Student: Which surface of ParE, a plasmid stabilization system protein from Spirosoma, does this nanobody cover?

Target: MDYTIAWSDEAKENYRLIALYLLDAFGFSVADKFTDTINSKLRILETMPFIGRRLDNLTAVRKLPLQPYNIIYYAVIERQVIVLNILDSRKIVVS

Starting nanobody: QVQLQESGGGLVQAGGSLRLSCTASGRTSSKLSMGWFRQAPGKEREFVATVDGVDGSIDYADSVKGRFTISRDNAKNTVYLQMNSLKPEDTAVYYCAARVGFGSRGPEYYDYWGQGTQVTVSS

Modelled complex:
Amino acid sequence: MDYTIAWSDEAKENYRLIALYLLDAFGFSVADKFTDTINSKLRILETMPFIGRRLDNLTAVRKLPLQPYNIIYYAVIERQVIVLNILDSRKIVVS
Amino acid sequence: QVQLQESGGGLVQAGGSLRLSCTASGRTSSKLSMGWFRQAPGKEREFVATVDGVDGSIDYADSVKGRFTISRDNAKNTVYLQMNSLKPEDTAVYYCAARVGFGSRGPEYYDYWGQGTQVTVSS
């Protein structure tokens, strides 16, 4: 295994909020599938960390789709893949 | 929804070992973070150990590092606490706890709790 996965605090909290929403609306089966899909994508990044497309205006940040609506944002620093956030592409909250 | 049941508590002499088990039942998931807290009489409930349901990472309170080992059997929805080199100050009611998301040291972040199992370490 060439790269390790780390999570930012923001990514951890946003994952939890999404998982809680899925659990409440659809049950553990749906929430668990979301977690499995995240882990499957992260496992790919452990060996192929550069497959995510670079952001146009933040080229150190890469994105990887997490179907159907979420996107994993991450950076590669030395031998770490740092999950910066997981966001729903449909629900941008303006504050 | 999720029910947690601890087992394995009891009386043991100092230097001895015990293994606690916590089984999750009802509508449960291997992706829940699970852990152990303990509470001695007249004291606050304190963090002992957790195993993260998202990435499997493990965390221990400093007071138990090297003596206690947490492990998880996802097929059985069971978490274990192997307690070695027990000391009288380990005497407490041990509680299993679970939460959605990454593990936390704060008991206030846990949504599901067992009823507790007594561990008594005699000198």

Tutor: A mostly helical face. The binder's CDR1 lies against target F28, D32, T35 and D36, CDR2 reaches Y15 and N39, and CDR3 meets W7, K12, Y15, R16 and L20. Numbering is sequential along each chain, without an antibody scheme. All structures and outcomes here are predictions, with no measured affinities behind them.

Student: Taking this design as the baseline, what does T28→S do in CDR1?

Tutor: It comes out behind in the prediction. Binder T28 only grazes target F28, and serine leaves the complex without a reliable pose. Threonine's extra methyl may steady the loop, but so faint a contact explains little.

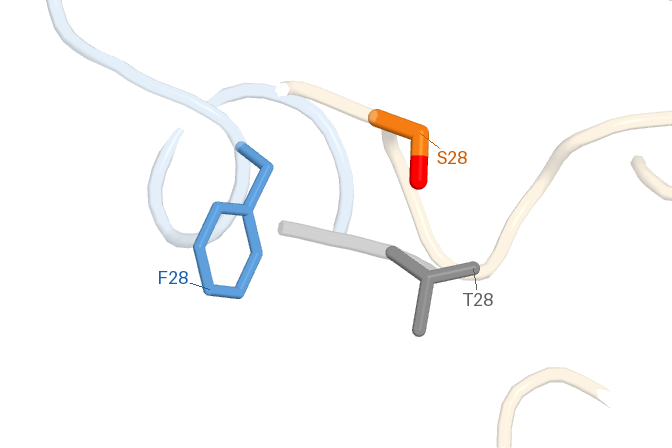
T28→S beside target F28, with the old side chain gray, the new one orange and target residues blue. These views use one predicted model apiece and draw its polar contacts as dashes; the discussion ignores those that don't recur across predictions.

Student: And G101→W in CDR3?

Tutor: That variant is predicted to bind more weakly. The glycine brushes target Y15 and R16, and with tryptophan the placement becomes uncertain. There may be too little room for a large ring.

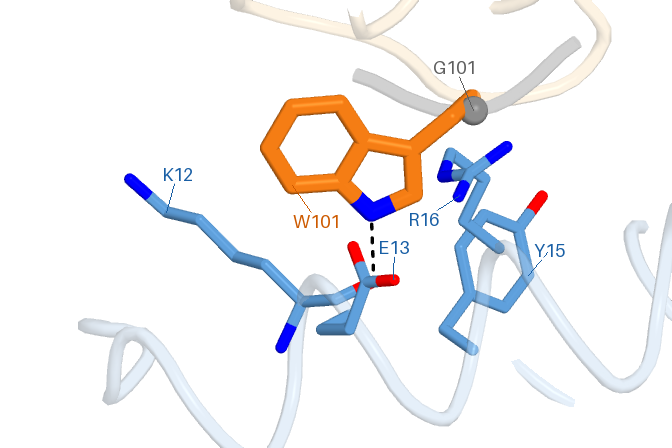
G101→W with target K12, E13, Y15 and R16.

Student: What about L32→R in CDR1?

Tutor: The swap is predicted to be damaging. Leucine rests against target F28, whereas the arginine variant has no dependable pose. A charge probably suits that hydrophobic patch poorly.

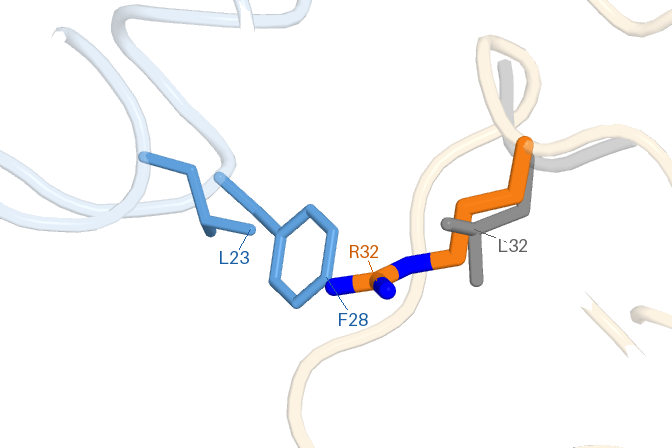
L32→R overlaid on the baseline pose, with target L23 and F28.

Student: How does Y110→W fare in CDR3?

Tutor: It comes out ahead in the prediction and becomes the baseline. Neither ring keeps a steady contact with the target, so the contacts don't explain the gain. Tryptophan might support the loop's shape.

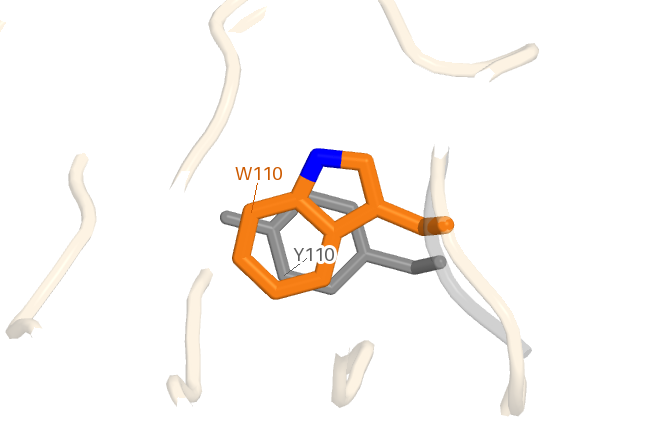
Y110→W, with no target residue close enough to draw.

Student: And next door, D111→Q?

Tutor: Predicted binding is much weaker. The aspartate forms a salt bridge with target R16. Neutral glutamine cannot supply that charge pairing, which is plausibly why no clear pose emerges.

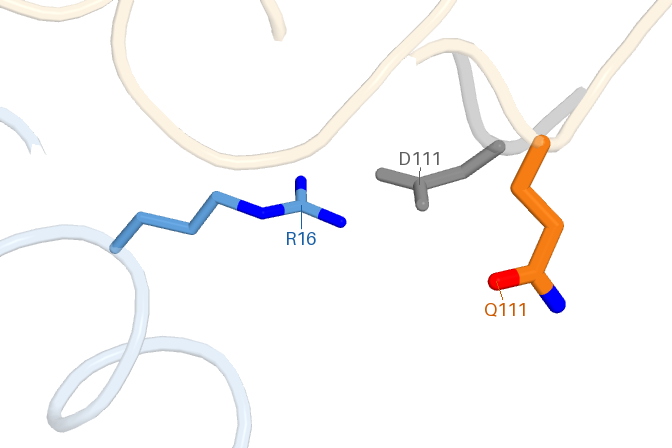
D111→Q overlaid on the baseline pose, with target R16.

Student: Back in CDR1, what does L32→F do?

Tutor: It falls behind in the prediction. Phenylalanine contacts target L23 instead of F28, and binder R27 loses its own contact with F28. Since arginine also fares worse here, leucine's size and shape may matter along with its hydrophobicity.

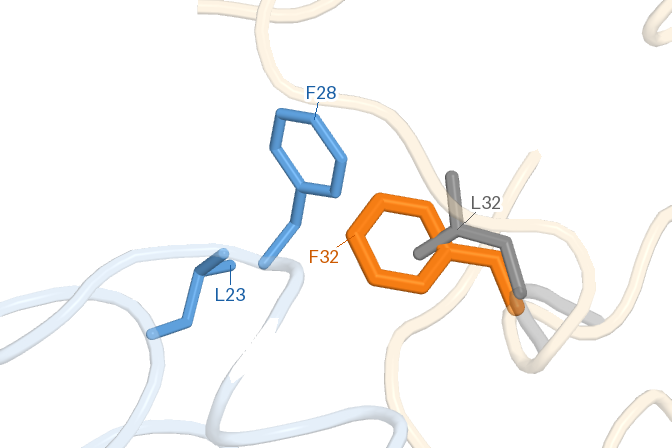
L32→F with target L23 and F28.

Student: What happens with F102→Y in CDR3?

Tutor: It is predicted to be highly damaging. Phenylalanine nestles against target W7, Y15 and K12, but the tyrosine variant cannot be placed with confidence. The added hydroxyl may be crowded, or buried without a hydrogen-bond partner.

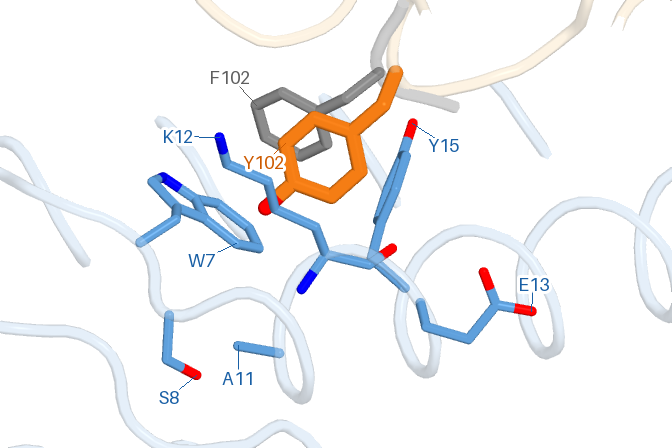
F102→Y overlaid on the baseline pose, with target W7, S8, A11, K12, E13 and Y15.

Student: Binder R99 in CDR3 sits near another positive residue, target R16. What does R99→W give?

Tutor: A variant far behind in the prediction. Arginine lies against R16 despite their like charges, and tryptophan keeps that contact while removing the repulsion. The contacts therefore don't account for the loss.

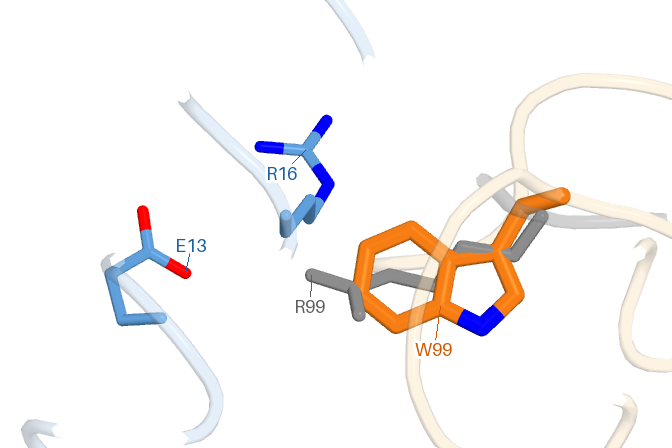
R99→W with target E13 and R16.

Student: And R99→L?

Tutor: This is also predicted to bind much more weakly. Arginine's contact with target R16 gives way to an uncertain pose. A smaller hydrophobic side chain seems no more able to replace it than a large one.

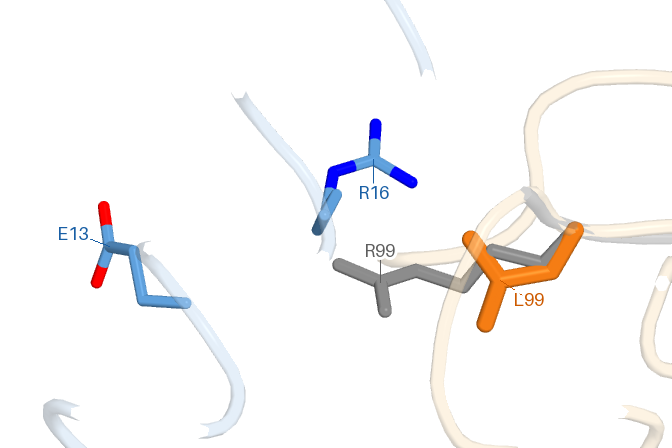
R99→L with target E13 and R16.

Student: How about F102→S?

Tutor: The prediction puts it far behind, with no trustworthy pose. Small, polar serine presumably leaves empty the space that the ring fills against target W7, K12 and Y15.

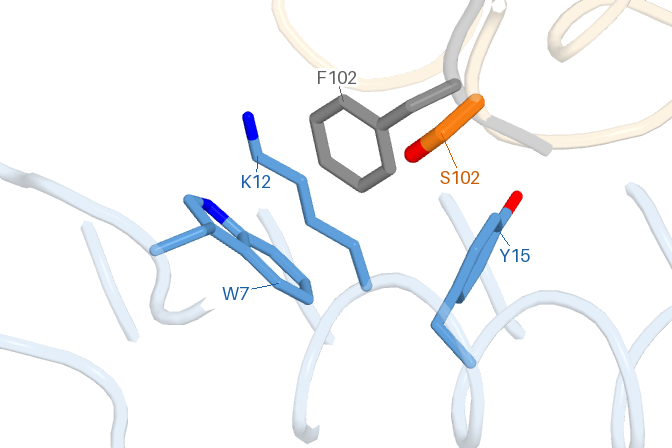
F102→S overlaid on the baseline pose, with target W7, K12 and Y15.

Student: What does R99→Y do?

Tutor: It is predicted to be severely damaging, and no settled pose replaces the one with arginine against target R16. All the replacements remove the positive charge, so arginine may help through the nearby target E13 or by organizing its own loop. Both are inferences.

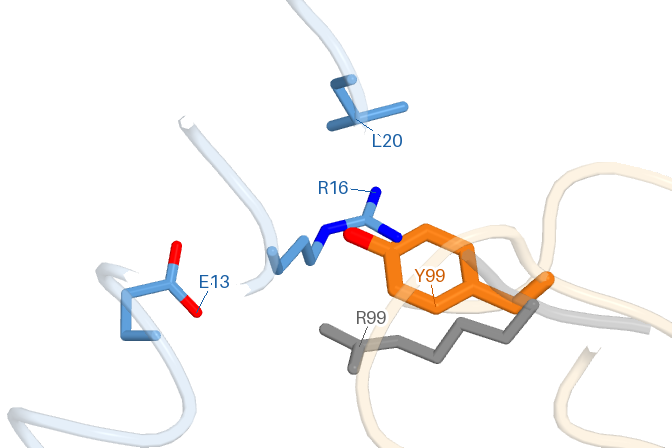
R99→Y overlaid on the baseline pose, with target E13, R16 and L20.

Student: And F102→Q?

Tutor: Much weaker binding is predicted, again with the placement in doubt. Glutamine is longer than serine, but its polar amide is probably a poor substitute for a flat, nonpolar face against target W7 and Y15.

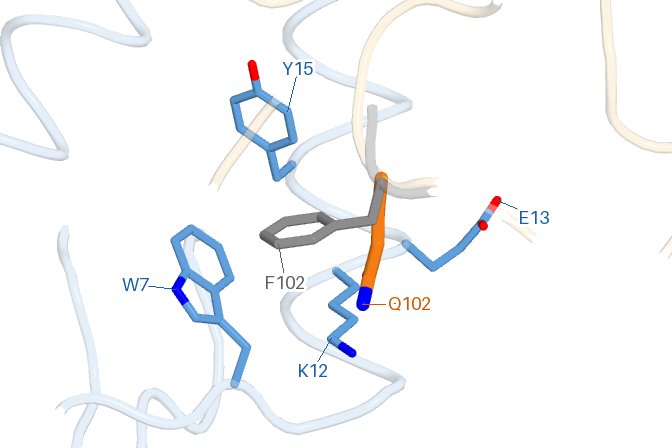
F102→Q overlaid on the baseline pose, with target W7, K12, E13 and Y15.

Student: What about F102→L?

Tutor: Leucine comes out far behind in the prediction. It is hydrophobic, yet yields no reliable pose against target W7, K12 and Y15. Together, the swaps here suggest a site that fits an aromatic ring with no polar tip.

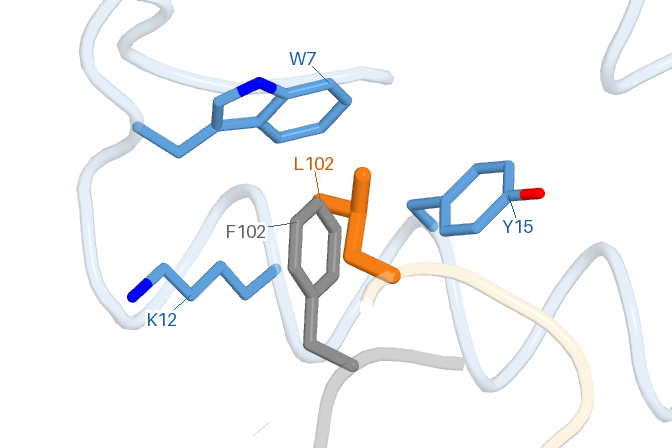
F102→L with target W7, K12 and Y15.

Student: In CDR2, how does S57→D fare?

Tutor: It is predicted to be advantageous and joins Y110→W in the baseline. Neither serine nor aspartate touches the target steadily, but binder V54 gains a contact with target T35. A small shift of the loop could be responsible.

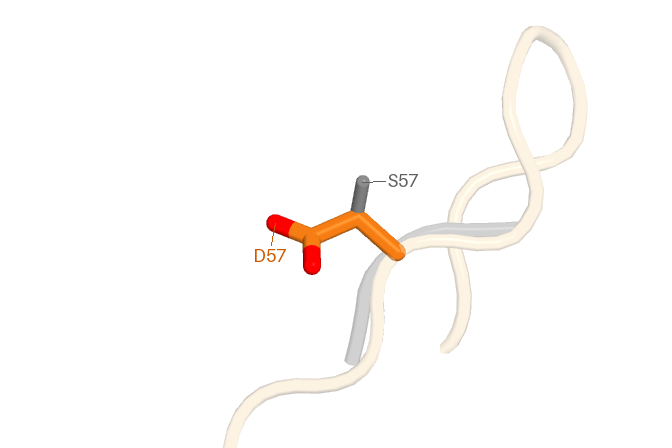
S57→D, with no target residue close enough to draw.

Student: And K31→H in CDR1?

Tutor: This variant is predicted to bind more tightly, so the swap is carried forward. Both side chains lie against target D32 and T35. Lysine's salt bridge to D36 becomes a hydrogen bond from histidine, while binder V54 loses its T35 contact. The more rigid ring may fit well enough to outweigh those losses.

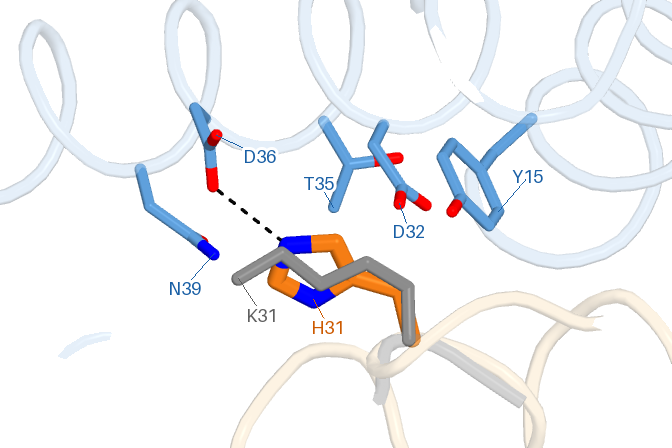
K31→H with target Y15, D32, T35, D36 and N39.

Student: What does S29→M do in the same loop?

Tutor: It comes out ahead in the prediction and is kept. Serine touches target F28 and hydrogen-bonds to D32. Methionine gives up that bond but spreads across L23, F28 and A31, while binder S30 picks up hydrogen bonds to D32, including through the backbone. The likely benefit is covering a hydrophobic patch while the aspartate keeps a partner.

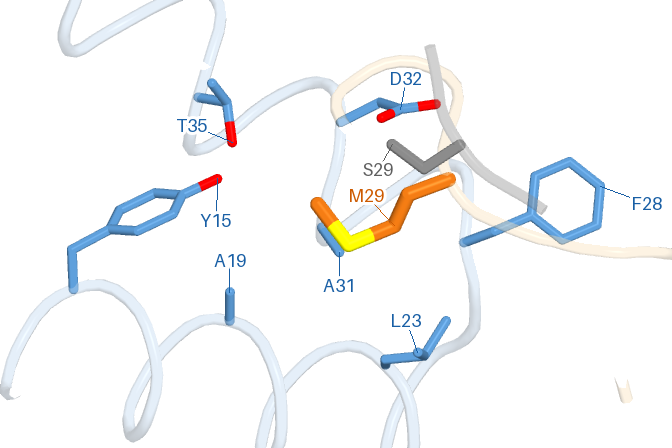
S29→M with target Y15, A19, L23, F28, A31, D32 and T35.

Student: Which design is best overall?

Tutor: The one carrying S29→M/K31→H/S57→D/Y110→W. It is far ahead of the start in the prediction, and its modelled interface is confident.

Final nanobody: QVQLQESGGGLVQAGGSLRLSCTASGRTMSHLSMGWFRQAPGKEREFVATVDGVDGDIDYADSVKGRFTISRDNAKNTVYLQMNSLKPEDTAVYYCAARVGFGSRGPEYWDYWGQGTQVTVSS

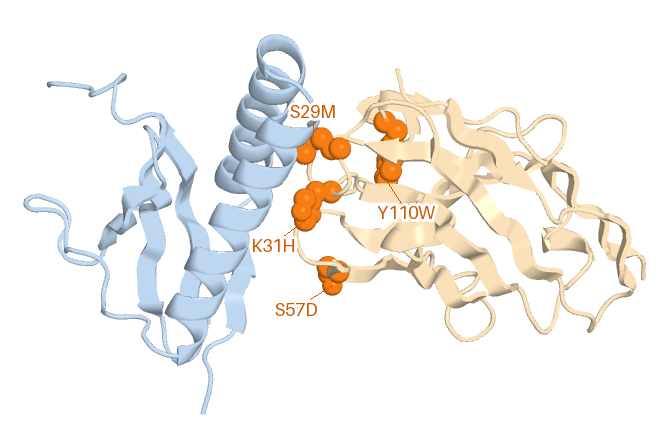
The final complex, with the target pale blue, the binder pale orange and the changed side chains as orange spheres.

Student: So what does this target want from a binder?

Tutor: In CDR3, the predictions favor phenylalanine at 102 against target W7, K12 and Y15, aspartate at 111 paired with target R16, and arginine at 99 despite the like charge. Replacing any of these carries a large predicted cost. Binder V100 adds a backbone hydrogen bond to R16 and covers A19 and L20.

In CDR1, they favor hydrophobic methionine at 29 over target L23, F28 and A31, with binder R27 also against F28. Hydrogen-bonding side chains, S30 and H31, serve the acidic target D32 and D36. In CDR2, binder V54 rests on Y15 and T35 and makes a backbone hydrogen bond to N39. Binder D57 and W110 are favored too, apparently indirectly.

The predictions argue against trimming binder T28 to serine, putting tryptophan at G101, or exchanging L32 for arginine or phenylalanine. Above all, they disfavor neutralizing binder D111 or R99, and giving position 102 a polar group or taking away its ring.